Researcher: The target is the bacterial addiction module toxin RelE: MSRVREIVRSTQFKRDFKKISASGRYSVSDFLEVVNLLAHDIPLPQKNRDHALTGEWKGFRECHIKPDWLLIYEKPQGQLILVLARTGSHSELF

The starting antibody Fv, numbered sequentially along its heavy (H:) and light (L:) chains, is: VH: QITLKESGPTLVKPTQTLTLTCTVSGFSLTDHEVHWIRQPPGKALEWLGVIWSWGYKVYNAAFMSRLTITKDNSKNQVVLTMNNMDPVDTATYYCARDGNGGMLFGYWGQGTLVTVSS VL: DIQMTQSPSSLSASVGDRVTITCKASQDIFMGVAWYQQKPGKAPKLLIYDASTRHTGVPDRFSGSGYGTDFTFTISSLQPEDIATYFCQQLLLLPWTFGQGTKLEIK

Predicted complex (target, then binder):
């Protein structure tokens, strides 16, 4: 395997993640698995429903860690970083 | 019951190719990834590579020039091939599956010791 | 690669003692650490994942904690059957990497 992206968390992501990890509803390992794939630029499987966002989120992508556990992230052009922007349920993020 | 079992030669000469087969039971290879991990005697575990349920493969860079992982979903088999074996490759070789819920190595085979010597 | 530095490398303790083992990651891995027990000639057994979550069937005396780079594994009251090598694994990024292990003996 070659290069791996540096993981960068937004301030809001840190709050989001603290909230969802404290809920006890989900396993953090599921999140870590998806982040690992993203950081290595490994294609996400279909179950994660990875897709580009539009509108106010143009330039960002969304994937599903679980059916109602979303991750909004960005891979800025020309940079070897993975930006974790938001995480949470659909209703919390949209 | 979930099981994994490694099989293949226990003695290999330097420069030869090692082929190990992991036979799985109690789950489908279309639903779970399988990893190969080895442990040289008295040393830390070394991760070799993974084949994902959808067929994507990743190898540890230290071994990728001589390592191949393949699978046959219908035969419940995952195969490790490692070329140009050297005495430093002497180790117990394990196959392992994820433990569900994001747990990485929740299920392990019993392991097979492969000795590389003339 | 993320390196996992484990200490101590060996430990001798009495039945009933509290035993503590640490792992330090070379970068922030959030709570992404697992702990394994390995007895001679056997495959590793998963005890703890996500730093503090006990795997099913693991006795309450085994616990873990930590976040970021510093992680701790504890056996609250050592039992004779706990003789083994214990090691950590980081769960964040490929390639998966493991601590060198702590060999635990009963004196």
């Amino acid at each position: 395997m070659s290069r791996v992206r540096e993981i960068v968390r937004s301030t809001q992501f840190k709050r989001d993640f603290k909230k969802i990890s404290a809920s006890g509803r989900y396993s953090v390992s599921d999140f870590l698995e998806v982040v690992n794939l993203l950081a290595h630029d490994i294609p996400l499987p279909q179950k994660n429903r990875d897709h580009a966002l539009t509108g106010e989120w143009k330039g960002f992508r969304e994937c599903h860690i679980k059916p109602d556990w979303l991750l909004i992230y960005e891979k800025p052009q020309g940079q070897l970083i993975l930006v974790l922007a938001r995480t949470g349920s659909h209703s919390e993020l949209f | 019951q979930i099981t994994l079992k490694e099989s293949g030669p226990t003695l290999v000469k330097p420069t030869q190719t090692l082929t190990l087969t992991c036979t799985v039971s109690g789950f489908s290879l279309t639903d779970h990834e399988v990893h190969w991990i080895r442990q040289p005697p008295g040393k830390a575990l070394e991760w070799l590579g993974v084949i994902w349920s959808w067929g994507y493969k990743v190898y540890n860079a230290a071994f990728m020039s001589r390592l191949t992982i393949t699978k046959d979903n219908s035969k419940n088999q995952v195969v490790l091939t490692m070329n140009n074996m050297d005495p430093v490759d002497t180790a117990t070789y394990y196959c392992a599956r994820d433990g569900n819920g994001g747990m990485l190595f929740g299920y392990w085979g019993q392991g097979t010791l492969v000795t590389v010597s003339s | 690669d993320i390196q996992m530095t484990q200490s101590p490398s060996s430990l001798s303790a009495s039945v009933g003692d509290r035993v503590t083992i640490t792992c330090k990651a070379s970068q922030d891995i959030f709570m992404g650490v697992a702990w394994y027990q390995q007895k001679p000639g056997k495959a590793p057994k998963l005890l703890i994942y996500d730093a503090s979550t006990r795997h099913t069937g693991v006795p309450d005396r085994f616990s873990g904690s930590g976040y970021g780079t510093d992680f701790t594994f504890t056996i609250s009251s050592l039992q004779p059957e706990d003789i083994a090598t214990y090691f950590c694994q980081q769960l964040l990024l490929l390639p998966w990497t493991f601590g060198q292990g702590t060999k635990l003996e009963i004196k």

Modeller: Every structure and binding outcome here comes from computation rather than experiment.

Researcher: Could H:H32N+H:W54E boost the binder's affinity for the target?

Modeller: No, predicted binding falls sharply, so the starting design remains the parent. H:W54 in CDR-H2 rests on target P45, while H:H32 has no stable contact. The variant cannot be placed reliably, so its contacts are unknown. Swapping a broad ring for a charge beside proline is a plausible cause.

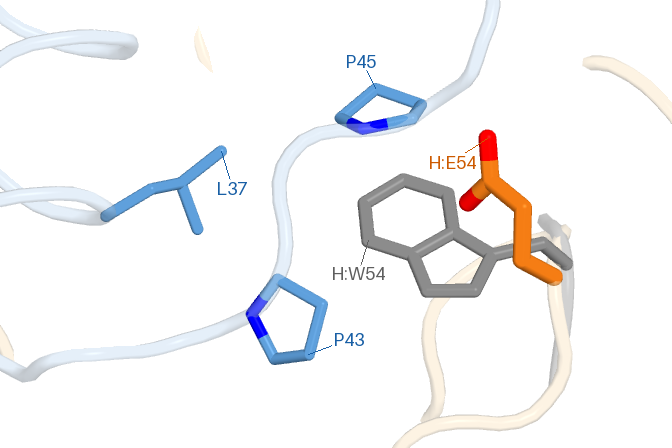
H:W54E overlaid on the parent's pose near target L37, P43 and P45, with the old side chain gray, the new one orange and target residues blue. The close-ups each come from a single predicted structure, whose polar contacts are dashed; only those that persist from model to model count as bonds in the text.

Researcher: What's H:Y56F+H:V58I likely to do to binding?

Modeller: Diminish it, the prediction says. In CDR-H2, H:Y56 lies against target I42 and P43, but phenylalanine keeps only I42. H:I58 meets target H40 and I42, where valine met M1. Contacts shift elsewhere too, including a lost backbone hydrogen bond from H:G101 to target S27, so even conservative changes may reseat the binder.

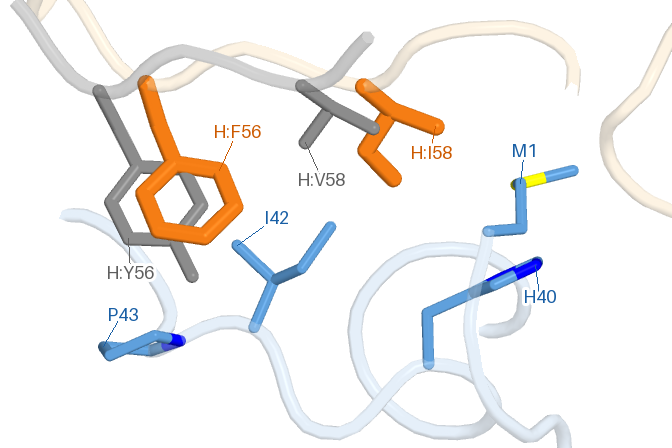
H:Y56F+H:V58I with target M1, H40, I42 and P43.

Researcher: Would H:Y56L+H:Y59P hurt how this binder sticks?

Modeller: Yes, it's predicted to hurt badly. H:L56 retains target I42 but loses P43. H:Y59 only grazes target M1, yet in the variant that touch disappears, along with the packing of H:V58, L:L94 and L:P95 against M1. Proline may distort the local backbone, though its effect isn't isolated.

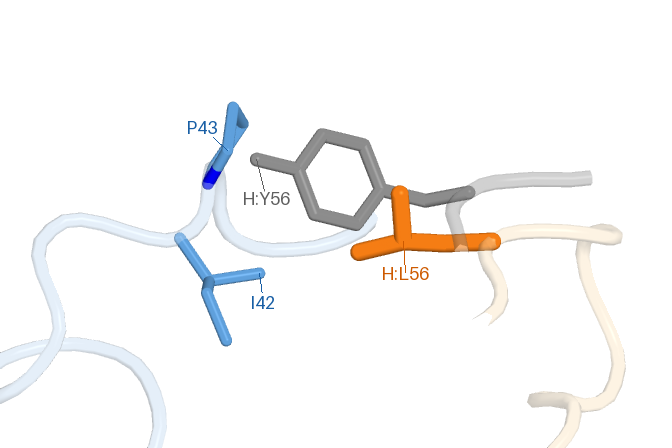
H:Y56L with target I42 and P43.

Researcher: If the L:L94F variant were made, would it lose grip?

Modeller: No, its predicted grip tightens, and it becomes the parent. In CDR-L3, leucine contacts target M1 and H40. Phenylalanine lies against target N36, H40 and I42, keeping the backbone hydrogen bond to N36 but not to H40. The larger ring probably covers this helix end better. Elsewhere, H:G102 and H:M103 engage target E33, while hydrogen bonds to target R9, S27 and D30 are lost.

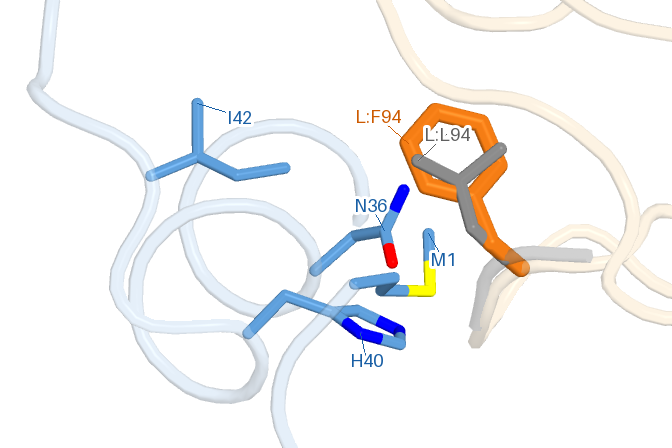
L:L94F with target M1, N36, H40 and I42.

Researcher: Could H:G102Y+L:F94L boost affinity?

Modeller: No, it's expected to reduce binding. H:Y102 in CDR-H3 packs against target S29, L32 and E33, but lacks glycine's backbone hydrogen bond to E33. The restored L:L94 gives up packing with target N36 and I42. That fits the ring at L:94 mattering, and leaves tyrosine's own effect unclear.

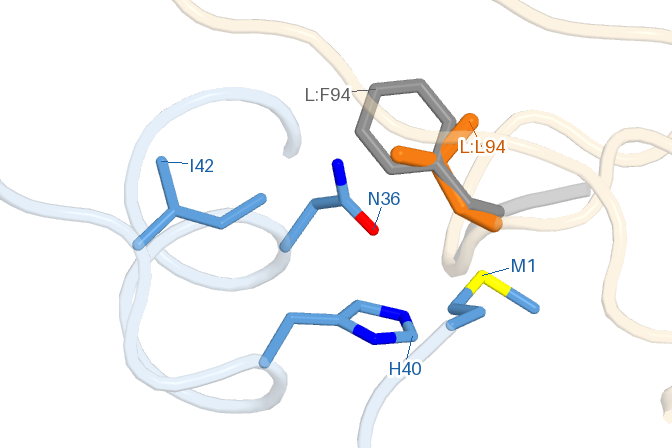
L:F94L with target M1, N36, H40 and I42.

Researcher: What's H:Y59F+L:F30D+L:D50Q likely to do?

Modeller: Greatly diminish predicted binding, leaving no trustworthy model of the complex. In the parent, L:F30 in CDR-L1 sits against target R9, F17, F31 and L32, and L:D50 in CDR-L2 hydrogen-bonds to target S27 and the backbone of V28 and S29. H:Y59 has no consistent contact. Aspartate on that largely hydrophobic patch is probably costly, and glutamine may be too long for L:50.

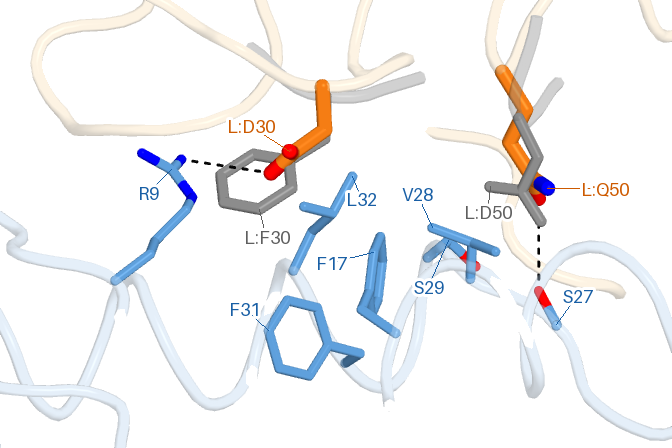
L:F30D+L:D50Q with target R9, F17, S27, V28, S29, F31 and L32.

Researcher: Would H:V58L+H:G101Y+L:Y49N hurt binding?

Modeller: Yes, it's predicted to hurt. H:L58 only skims target I42, where valine packs, and H:Y101 merely brushes target S27 despite its bulk. Framework L:N49 gains a hydrogen bond to target S29, but that apparently doesn't offset the losses, which include H:Y56 against target P43 and the H:G102 bond to target E33.

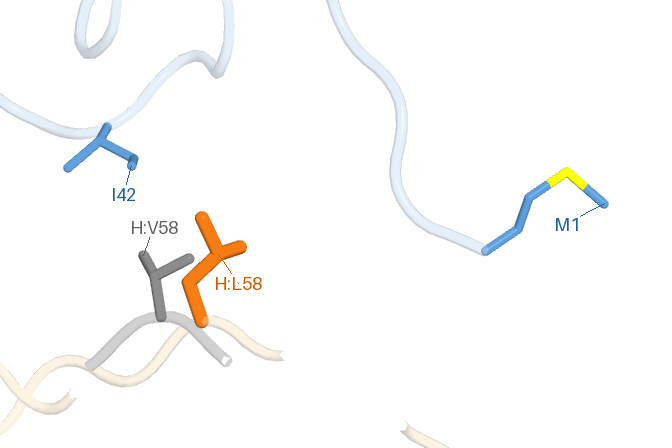
H:V58L with target M1 and I42.

Researcher: If L:F30W were made, would the binder lose grip?

Modeller: No, its modelled grip stays about the same, and the parent keeps phenylalanine. Tryptophan holds the old contacts and extends to target I7 and L84. However, L:L92 loses target I7, H:V58 loses target I42 and H:Y56 loses target P43, so gains and losses may cancel.

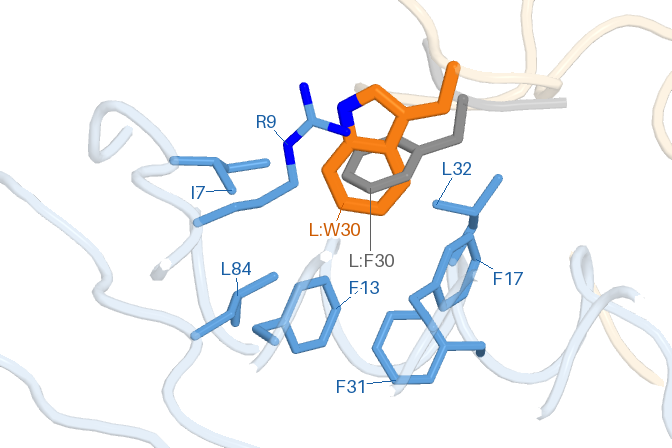
L:F30W with target I7, R9, F13, F17, F31, L32 and L84.

Researcher: Could H:V58Y+L:L91M+L:L92S strengthen binding?

Modeller: No, predicted binding weakens. H:Y58 adds a hydrogen bond and packing with target H40, and L:M91 reaches target S29. But L:S92 loses leucine's contact with target I7, and L:M31 comes off target F17. Losing that hydrophobic cover may outweigh the additions.

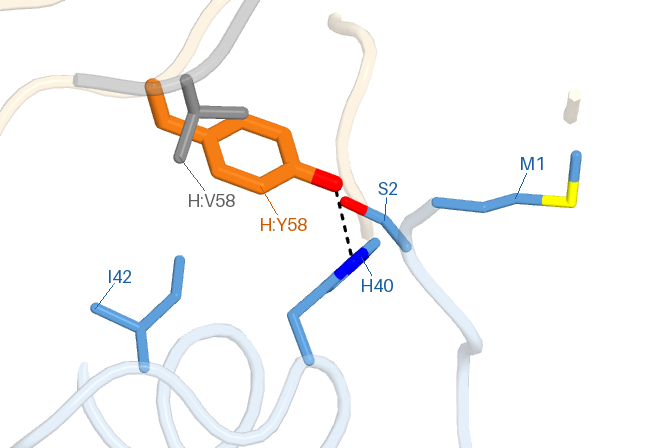
H:V58Y with target M1, S2, H40 and I42.

Researcher: What's H:D98N+L:W96F likely to do to binding?

Modeller: It's predicted to enhance it, and both mutations join the parent. Neither residue at H:98 contacts the target consistently. L:F96 only grazes target N36, where tryptophan packs, while L:L93 now settles against N36. These contacts don't explain the gain or show which mutation provides it.

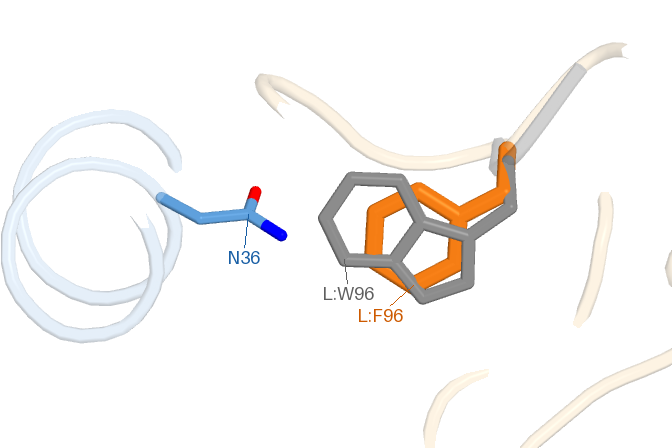
L:W96F with target N36.

Researcher: Would H:L104I hurt how it sticks?

Modeller: No, no real effect is predicted, and the parent stays. This CDR-H3 leucine just brushes target S29, and isoleucine has no lasting contact, so there is probably little at stake in the swap.

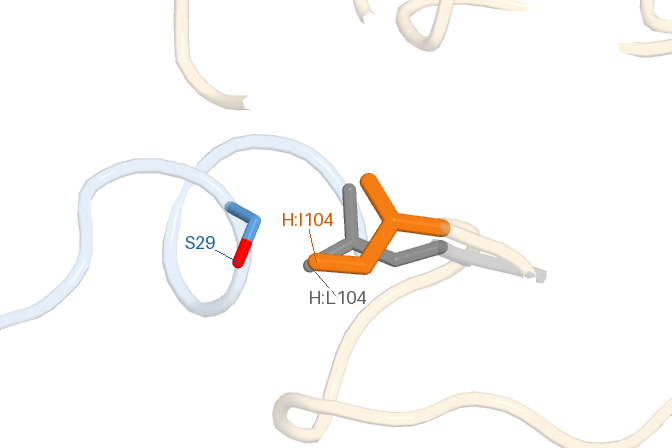
H:L104I with target S29.

Researcher: If H:Y56M+L:D50Y were made, would its grip loosen?

Modeller: Yes, greatly, according to the prediction. H:M56 preserves packing with target I42 and P43, which points suspicion at L:Y50. That ring meets target S29 and L32 but loses aspartate's hydrogen bonds along S27 to S29. L:F30 also leaves target L32 and L:L92 leaves target I7, suggesting that the bulk displaces the light chain.

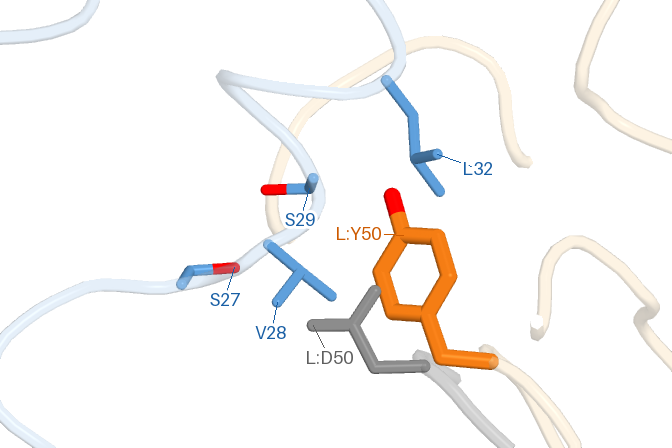
L:D50Y with target S27, V28, S29 and L32.

Researcher: Could L:L92G+L:L93F boost affinity?

Modeller: No, computed binding drops steeply. In the parent, L:L92 covers target I7 and L:L93 covers target V4 and N36. Glycine makes only glancing contact, while L:F93 takes over I7 and abandons V4 and N36. L:F94 also loses target I42, so the paired leucines may help position CDR-L3.

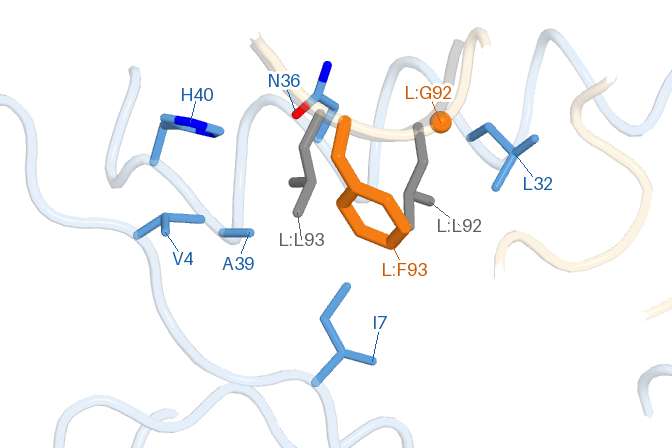
L:L92G+L:L93F with target V4, I7, L32, N36, A39 and H40.

Researcher: What's H:W52F+L:T53K+L:L91Y likely to do?

Modeller: Enhance predicted binding, making this the parent. L:Y91 lies against target S29 and L32, which leucine hardly reaches. H:F52 maintains packing with target L37, and L:K53 comes lightly against target Y26 and S27. Better filling at L:91 is plausible, though the round doesn't isolate it. The gain comes despite L:F30 leaving target F17 and L:D50 losing some hydrogen bonding to target S27 and S29.

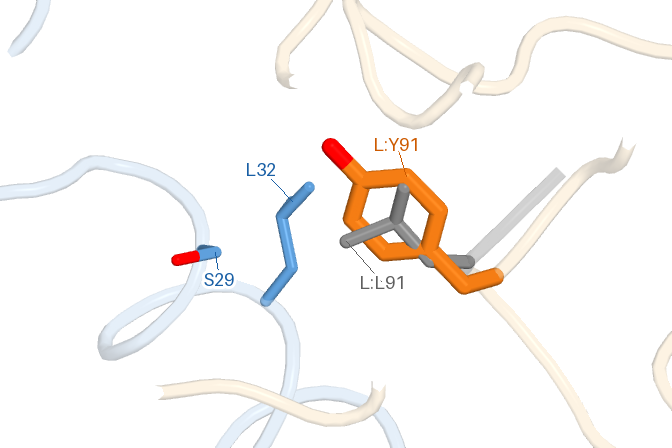
L:L91Y with target S29 and L32.

Researcher: Would H:Y56I+L:F96L hurt binding?

Modeller: No, predicted binding stays about level, and neither mutation is kept. H:I56 holds target I42 but loses P43, while L:L96 skims target N36 as phenylalanine does. New backbone hydrogen bonds, from H:G102 to target E33 and from L:L92 to target N36, may compensate.

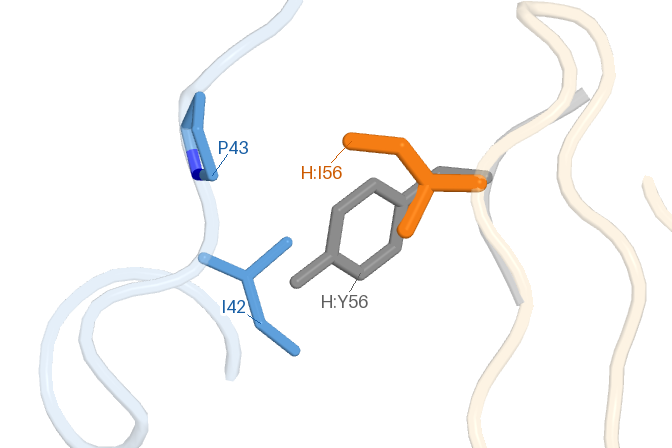
H:Y56I with target I42 and P43.

Researcher: If H:M103Y+L:D50W were made, would it lose grip?

Modeller: Yes, its grip is expected to loosen a great deal. H:Y103 loses methionine's packing against target E33. L:W50 covers target F17, V28 and L32 but drops the hydrogen bond to the S29 backbone. Meanwhile L:M31 loses target F17 and V28, and L:Y91 no longer packs with target S29, so tryptophan seems to crowd out its neighbours.

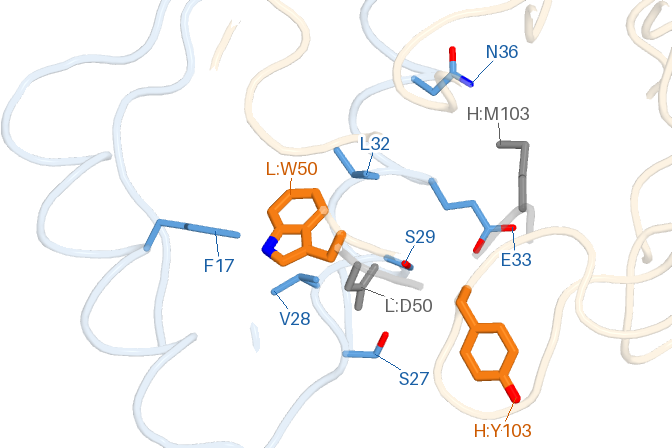
H:M103Y+L:D50W with target F17, S27, V28, S29, L32, E33 and N36.

Researcher: Could H:M103G+L:D50T boost affinity?

Modeller: Yes, it's predicted to boost binding, and both mutations are kept. L:T50 stays against target V28 without the bond to the S29 backbone, and H:G103 gives up target E33. The gains lie nearby: the H:G101 backbone bonds to target S27, L:M31 reaches target L32, and L:Y91 exchanges packing for a hydrogen bond with target S29. Compact residues may let these neighbours settle, though neither mutation can be credited alone.

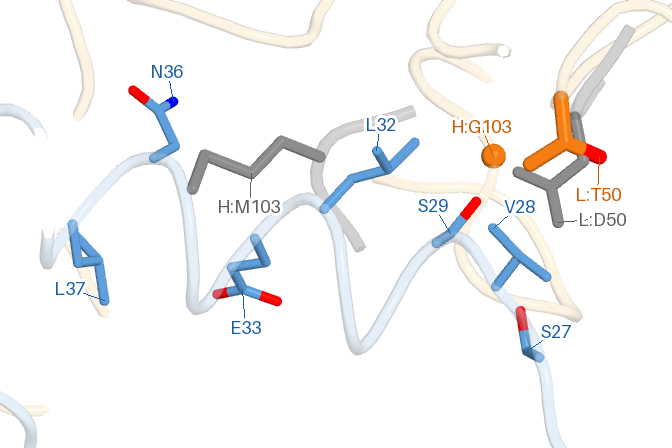
H:M103G+L:D50T with target S27, V28, S29, L32, E33, N36 and L37.

Researcher: Which design comes out best overall?

Modeller: That one, with a confidently modelled interface and far better predicted binding than the start. It carries H:W52F+H:D98N+H:M103G and L:D50T+L:T53K+L:L91Y+L:L94F+L:W96F.

Its sequence is: VH: QITLKESGPTLVKPTQTLTLTCTVSGFSLTDHEVHWIRQPPGKALEWLGVIFSWGYKVYNAAFMSRLTITKDNSKNQVVLTMNNMDPVDTATYYCARNGNGGGLFGYWGQGTLVTVSS VL: DIQMTQSPSSLSASVGDRVTITCKASQDIFMGVAWYQQKPGKAPKLLIYTASKRHTGVPDRFSGSGYGTDFTFTISSLQPEDIATYFCQQYLLFPFTFGQGTKLEIK

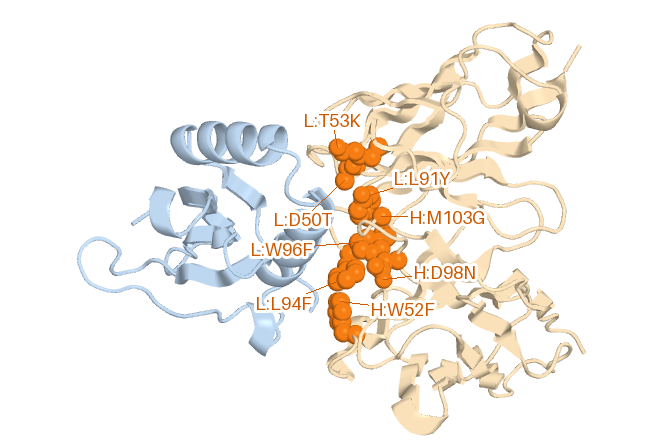
The whole final complex, with the target pale blue, the binder pale orange and side chains that differ from the start as orange spheres.

Researcher: What does this target want from a binder?

Modeller: The predictions favor broad hydrophobic cover, much of it from the light chain. The clearest preference, isolated by a single mutation, is phenylalanine over leucine at L:94, against target N36, H40 and I42. The favored design also has leucines at L:92 and L:93 over target I7 and V4, an aromatic at L:30 by target I7 and R9, and L:M31 across target F17, V28 and L32. Aromatics at H:52, H:54 and H:56 cover target L37, I42, P43 and P45, although isoleucine at H:56 is tolerated in one pairing.

Polar contacts complete the fit. Target R9 forms a salt bridge with L:D28 and a hydrogen bond with L:Y67, while L:Y91 bonds to target S29 and covers L32. Near target S27 to S29, the predictions favor compact L:T50 together with H:G103.

They disfavor variants with long or bulky residues at L:50, acids replacing the rings at L:30 or H:54, small residues at L:92, larger replacements for H:V58, or proline at H:59. Those warnings all come from combined mutations, so each is an inference. Added contact at one position often fails to improve predicted binding when its neighbours lose theirs.